The target is a DUF4625 domain-containing protein from Flavobacteriaceae, possibly just one domain of it. The site is a face of beta strands and nearby loops, with a mix of aromatic, aliphatic, polar and acidic side chains.

Target sequence: MSMKCEEDAPREGEDADNAGPVITINTPSANAVFYTDGGVDSPDYIVITADATDDSKIDMGSVTVYNDSGMQVEYYEETSSTQNGISIIDIYTSFRTIQPGNYTLEFKFEDILGNSSTVTRNVTCEYSEPSGGTDG

Starting design, a three-helix minibinder: EEEEYFFYFKDIIEEIKKLLKENEDKLSKESFEELKKIIRDMLGALAKASPEERYKQFMKAKDKIREIIEESQ

All structures and binding outcomes here are computed, not measured.

## Mutant 1: G44L

Gly44, on the binder's second helix, only grazes the target's Val47. Does the G44L mutant lose affinity?

Prediction: No, it gains affinity. Leu44 packs against the target's Thr27 and Val47, and the binder's Arg40 now reaches Thr27 too. Leucine probably fills space that glycine leaves empty, and it also suits a helix better. This becomes the running best.

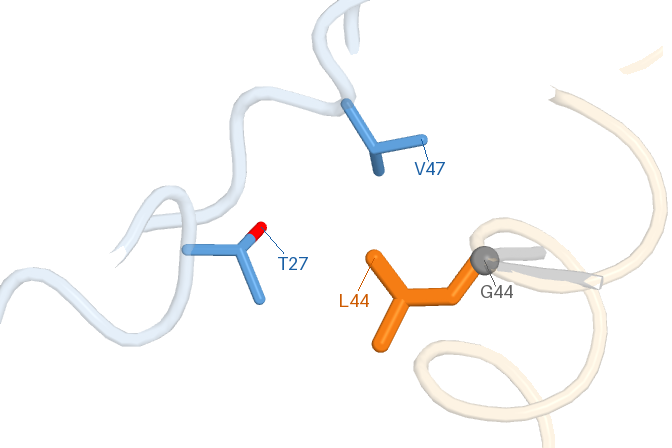
G44L beside the target's Thr27 and Val47, with the old residue gray, the new one orange and target residues blue. Throughout, dashed lines are the polar contacts of just the one model drawn; the text follows the consensus of the predictions, so the two can differ.

## Mutant 2: K18N and S50K

Neither the binder's Lys18, on the first helix, nor its loop residue Ser50 has a steady target contact. True or false: with K18N and S50K, it binds less well than the running best.

Prediction: False; it binds better. The new residues have no steady contacts either, so contacts don't explain the gain. Both replacements carry forward.

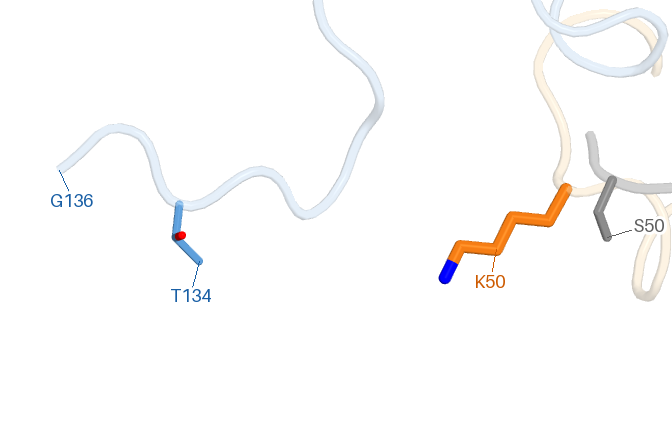
S50K with the target's Thr134 and Gly136.

## Mutant 3: K36R and R40T

On the second helix, Lys36 forms a salt bridge with the target's Asp90, and Arg40 packs against its Asn26 and Thr49. Is binding worse or better with K36R and R40T?

Prediction: Much worse. No reliable binding arrangement emerges, and neither replacement can be singled out.

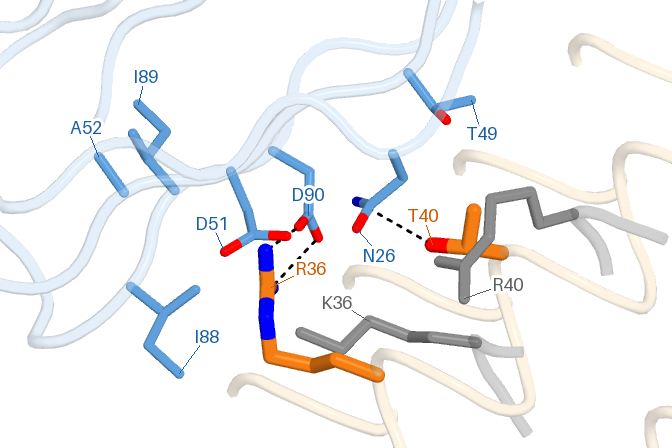
K36R and R40T with target residues including Asn26, Thr49, Asp51 and Asp90.

## Mutant 4: K36R and K37S

The binder's Lys36 pairs with the target's Asp90, while its neighbor Lys37 has no lasting contact. Do K36R and K37S affect binding?

Prediction: They seem to: binding weakens sharply, and the binder's placement is uncertain. Arginine keeps the charge at 36, but its broader tip may fit poorly in these surroundings. K37S could also contribute.

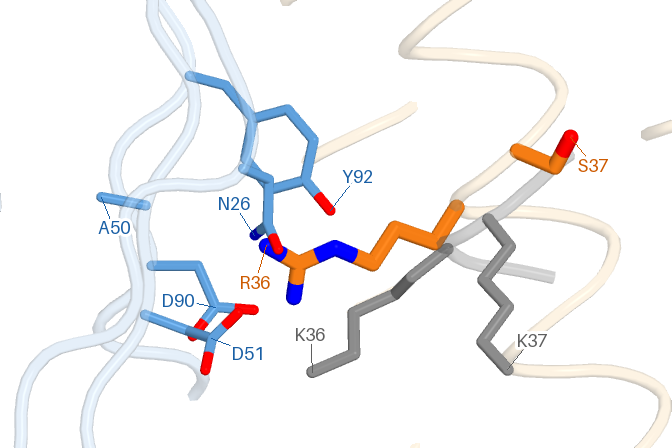
K36R and K37S laid onto the earlier pose, with target residues including Asp51, Asp90 and Tyr92.

## Mutant 5: E24K and L44M

The binder's Glu24, on the first helix, rests against the target loop from Ile86 to Ile88 and hydrogen bonds to Ile88's backbone. Its Leu44 covers the target's Thr27 and Val47. Should you prioritize E24K with L44M?

Prediction: No; binding falls steeply. The binder shifts, Lys24 just brushes the target's Gly85, and Met44 has no steady partner. The binder's Lys17, Lys21 and Phe32 also lose contacts. Lysine cannot accept a hydrogen bond as glutamate can, which may release the loop, though L44M may share the blame.

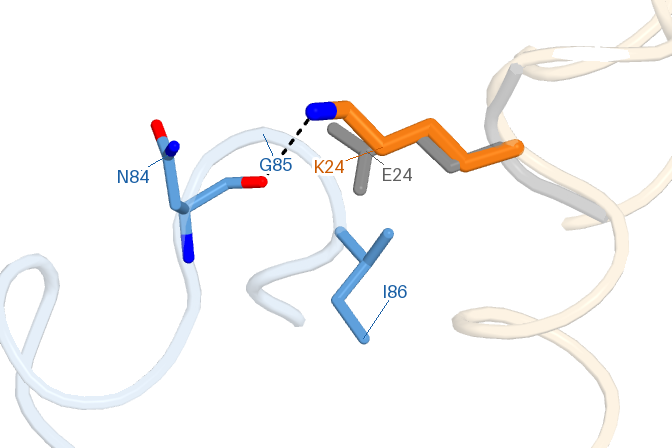
E24K with the target's Asn84, Gly85 and Ile86, the old binder laid onto the new pose.

## Mutant 6: R40T

The binder's Arg40 lies against the target's Asn26 and Thr49. Does R40T alone cost affinity?

Prediction: Yes, a great deal. Thr40 touches only Thr49, the binder moves, and its Lys21 loses a salt bridge to the target's Glu78. In this design, arginine's reach apparently helps hold the binder in place.

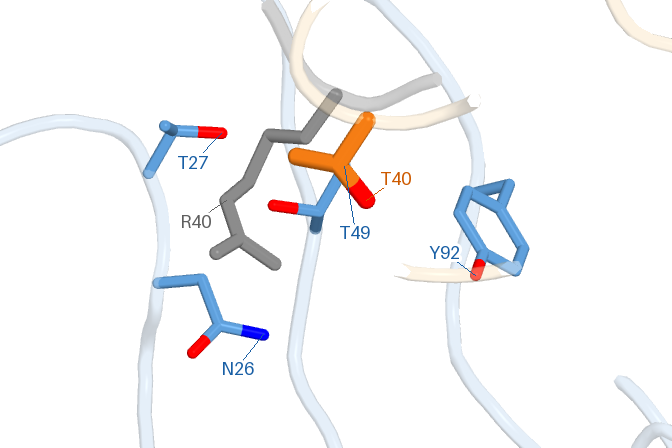
R40T with the target's Asn26, Thr27, Thr49 and Tyr92.

## Mutant 7: K17H, K36R, R40T and E71A

Lys17, on the binder's first helix, hydrogen bonds to the target's Tyr76, pairs with Glu78 and packs on Tyr92. The binder's Lys36 meets Asp90, its Arg40 meets Asn26 and Thr49, and its third-helix Glu71 has no steady contact. True or false: with K17H, K36R, R40T and E71A, binding falls below the running best.

Prediction: False; it binds better. His17 packs against the target's Asp90 and Tyr92. Arg36 also lies on Tyr92 and forms salt bridges with both Asp51 and Asp90, while Thr40 hydrogen bonds to Thr49. The binder's Ile39 gains contact with Tyr92, its Arg54 loses its packing on Tyr45, and Ala71 stays off the interface.

K36R and R40T fare badly as a pair, so the difference involves K17H, E71A or both. Histidine is the likelier candidate, since it helps arginine surround Tyr92, but no mutant isolates it. All four enter the running best.

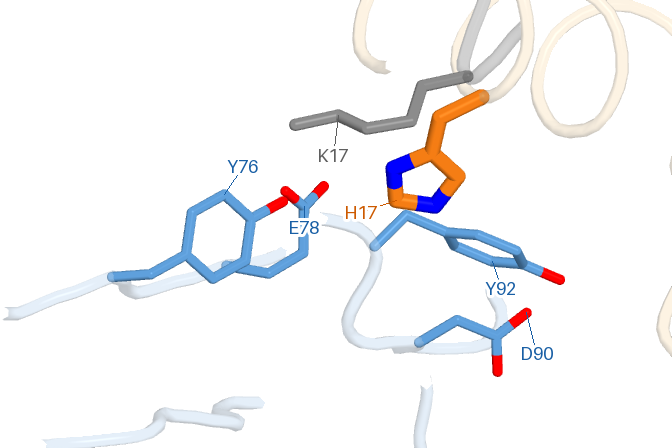
K17H with the target's Tyr76, Glu78, Asp90 and Tyr92.

## Mutant 8: F9W and K10Q

On the first helix, Phe9 packs against the target's Tyr45, Val47 and Ser94, and Lys10 forms a salt bridge with its Glu74. Do F9W and K10Q make binding worse or better?

Prediction: Far worse. Trp9 keeps those partners and adds a hydrogen bond to Ser94, but neutral Gln10 gives up the salt bridge. The binder's Ile13 loses Ser94 and its Leu43 loses Val47. The larger ring may push its neighbors away, and the missing charge may matter too.

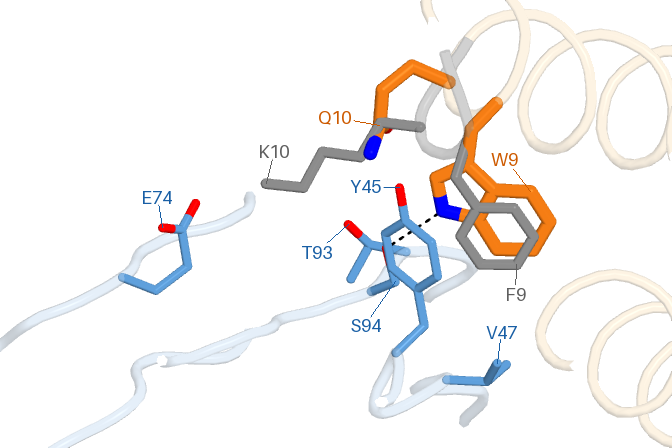
F9W and K10Q with target residues including Tyr45, Val47, Glu74 and Ser94.

## Mutant 9: H17Q and R36I

The binder's His17 and Arg36 both contact the target's Asp90 and Tyr92, and Arg36 also pairs with Asp51. Do H17Q and R36I change binding?

Prediction: They seem to: it weakens greatly, with no dependable docking. Isoleucine cannot form salt bridges and glutamine has no ring to lay against Tyr92, so either loss could be responsible.

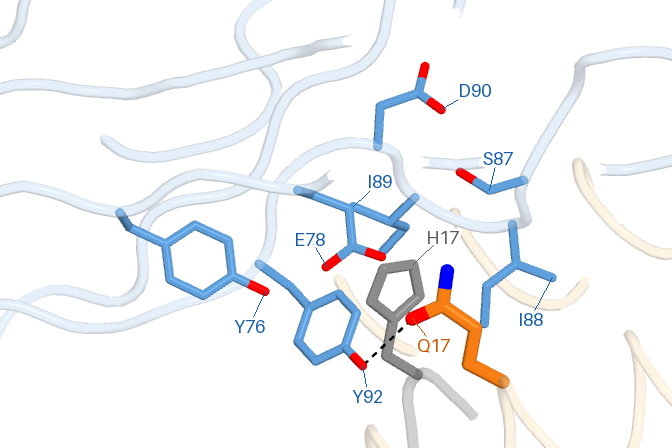
H17Q with target residues including Asp90 and Tyr92.

## Mutant 10: R36A, I39L, L43Q and R54F

The binder's Arg36, Ile39 and Leu43 all touch the target's Tyr92. Arg36 also holds Asp51 and Asp90, Leu43 reaches Val47, and third-helix Arg54 skims Tyr45. Is the mutant with R36A, I39L, L43Q and R54F one to prioritize?

Prediction: No; binding drops heavily, and no convincing complex forms. Removing the salt bridges and putting polar glutamine in a hydrophobic patch are both plausible causes.

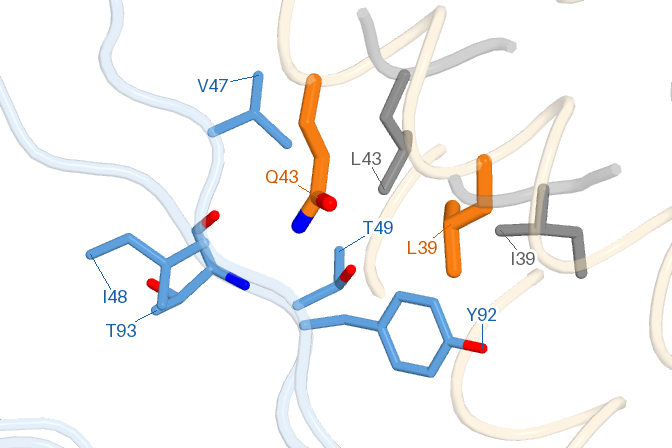
L43Q and I39L laid onto the earlier pose, with target residues including Val47 and Tyr92.

## Mutant 11: E24R, T40R, A49L and E53A

The binder's Glu24 sits against the target's Ser87 and Ile88, bonding to the latter's backbone, and its Thr40 hydrogen bonds to Thr49. Its Ala49 and Glu53 have no steady contacts. Is affinity lost with E24R, T40R, A49L and E53A?

Prediction: Yes, by a wide margin. Arg24 leaves the loop to pair with the target's Asp90, and the binder's Phe32 loses Ile88. Arg40 packs on Asn26 and Thr27, while Leu49 and Ala53 remain uninvolved. As with E24K, losing the loop is a suspect, and the new salt bridge is not enough to compensate.

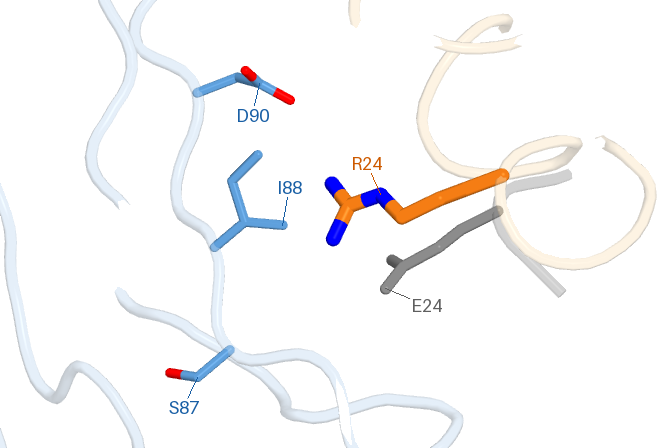
E24R with the target's Ser87, Ile88 and Asp90.

## Mutant 12: F9Y, K10G, I13V and I39E

The binder's Phe9 covers the target's Tyr45, Val47 and Ser94, and its Lys10 pairs with Glu74. Its Ile13 lies along Tyr92, Thr93 and Ser94, and its Ile39 meets Tyr92. True or false: F9Y, K10G, I13V and I39E leave binding weaker than the running best.

Prediction: True, much weaker, with no trustworthy pose. Glycine may loosen the helix as well as removing a salt bridge, and glutamate brings negative charge to an already acidic face. The four effects can't be separated.

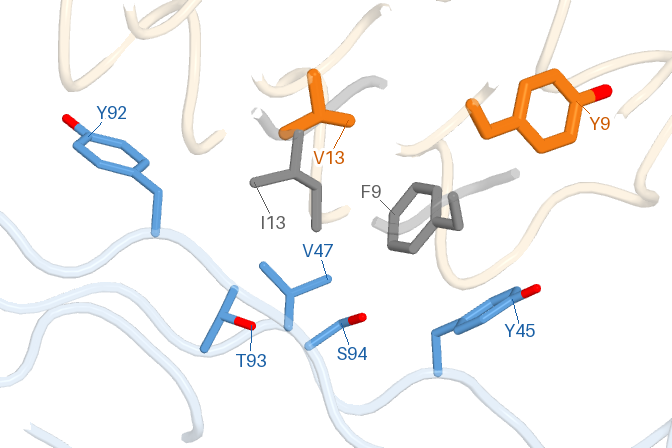
F9Y and I13V laid onto the earlier pose, with target residues including Tyr45, Val47 and Tyr92.

## Mutant 13: K10L and I13L

The binder's Lys10 pairs with the target's Glu74, and its Ile13 follows the strand from Tyr92 to Ser94. Is binding worse or better with K10L and I13L?

Prediction: Much worse, and the binder's position is unresolved. Leu10 cannot pair with an acid, and Leu13, branching differently from isoleucine, may fit the strand less well.

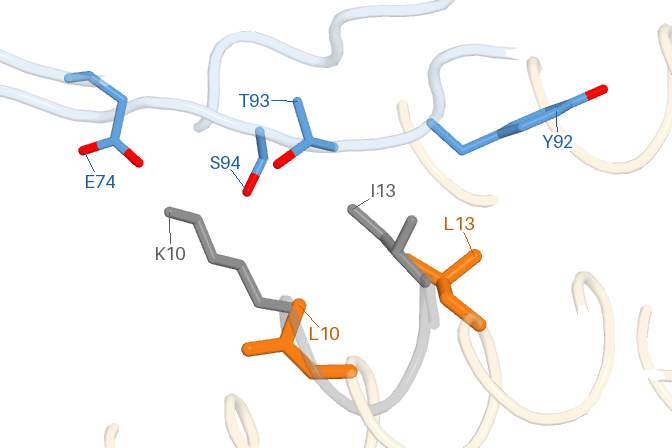
I13L and K10L laid onto the earlier pose, with the target's Glu74, Tyr92, Thr93 and Ser94.

## Mutant 14: K10R and A47N

The binder's Lys10 reaches the target's Glu74, while its second-helix Ala47 lightly touches Tyr45 and Val47. Do K10R and A47N affect binding?

Prediction: They seem to: it weakens severely. Arg10 keeps the charge but finds no steady partner. Asn47 packs on the target's Asp44 and Tyr45 and hydrogen bonds to Tyr45's backbone. The binder's Phe9, however, loses all three of its partners, which probably outweighs the new contacts.

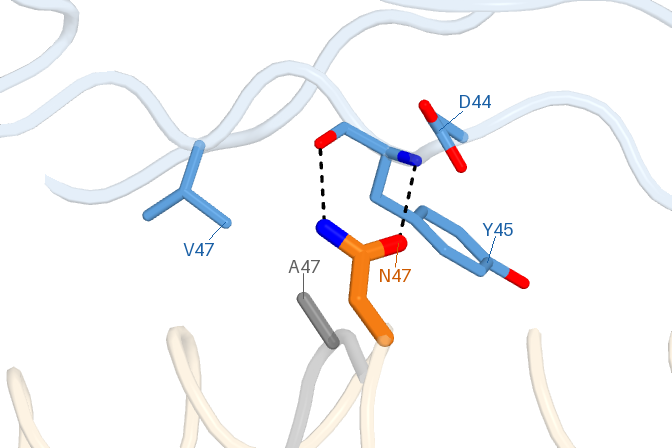
A47N with the target's Asp44, Tyr45 and Val47.

## Mutant 15: A47E

The binder's Ala47 sits at the edge of the target's Tyr45 and Val47. Should you prioritize A47E?

Prediction: No; binding falls sharply, and no clear docking remains. Glutamate may be too large here, or be repelled by the target's Asp44. Size would also fit the result with asparagine.

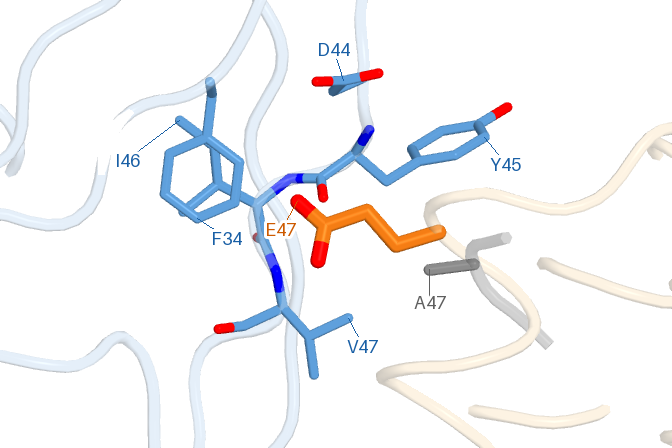
A47E laid onto the earlier pose, with target residues including Asp44, Tyr45 and Val47.

## Mutant 16: Y8S and D41E

The binder's loop residue Tyr8 and second-helix Asp41 make no lasting target contacts. Does the mutant with Y8S and D41E lose affinity?

Prediction: No, affinity is about the same. The new residues also stay off the interface, which likely explains the tolerance. The running best is unchanged.

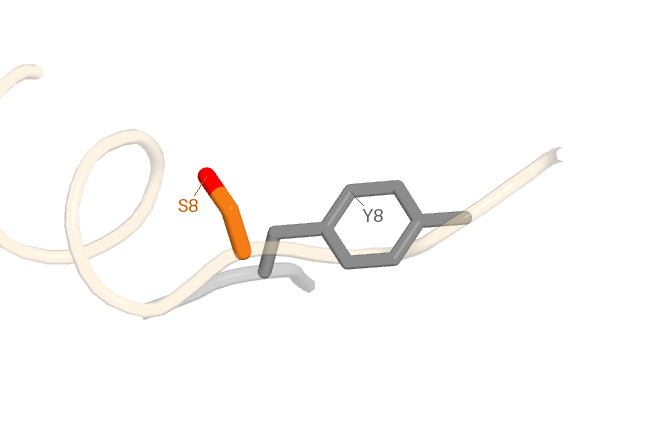
Y8S, with no target residue close enough to draw.

## Mutant 17: F6R, H17K, F32S and L46M

The binder's His17 contacts the target's Asp90 and Tyr92, and its second-helix Phe32 packs on Ile88. Its Phe6 and Leu46 have no steady contacts. True or false: with F6R, H17K, F32S and L46M, it no longer matches the running best.

Prediction: True, it binds far less well. Lys17 regains the target's Tyr76 and Glu78, but the binder shifts, Ser32 lets go of Ile88, and Phe9 loses its patch. Arg6 hydrogen bonds to Tyr45 while sitting near the target's like-charged Arg96, and Met46 grazes Tyr45. The new polar contacts apparently cannot replace the hydrophobic packing.

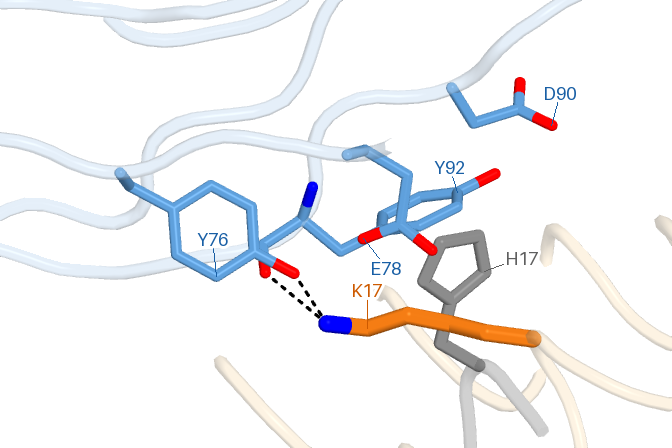
H17K with the target's Tyr76, Glu78, Asp90 and Tyr92.

## Mutant 18: R36A

The binder's Arg36 bridges the target's Asp51 and Asp90 and lies against Tyr92. Is binding worse or better with R36A alone?

Prediction: Far worse. Ala36 only brushes the target's Asn26 and Tyr92. Both salt bridges vanish, and the binder's Lys21 and Glu24 lose contacts with Glu78 and Ile88. Arginine therefore seems to steady the wider interface.

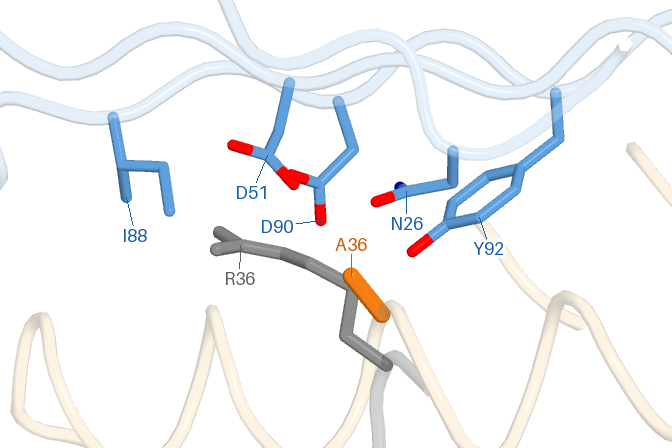
R36A with target residues including Asp51, Asp90 and Tyr92.

## What the target wants

The overall best is mutant 7, predicted to bind far better than the start. It carries K17H, K18N, K36R, R40T, G44L, S50K and E71A.

Final sequence: EEEEYFFYFKDIIEEIHNLLKENEDKLSKESFEELRKIITDMLLALAKAKPEERYKQFMKAKDKIREIIEASQ

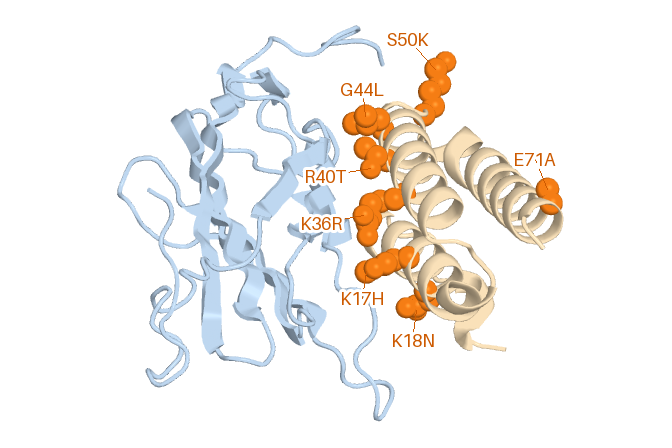
The final complex, with the target pale blue, the binder pale orange and side chains changed from the start as orange spheres.

The predictions favor hydrophobic cover for the target's strands: binder Phe9, Leu43 and Leu44 around Val47, and Ile13, Leu20, Ile39 and Leu43 around Tyr92. They also favor positive side chains facing the target's acids, with Arg36 between Asp51 and Asp90, Lys10 at Glu74 and Lys21 at Glu78. The binder's Glu24 and Phe32 hold the loop at Ile88.

Leu44 and Arg36 have the most direct support, since single replacements test them. Still, Arg36 and the small hydrogen-bonding Thr40 are favored only alongside His17 and Ala71, so keep that set together.

The predictions argue against glutamate at binder position 47. Less certainly, because other replacements accompany them, they discourage asparagine at 47, positive charge at 24, bulkier rings at 9, polar residues at 32, 39 or 43, and replacing Lys10. Above all, they favor keeping the existing packing over trading it for an extra hydrogen bond or salt bridge.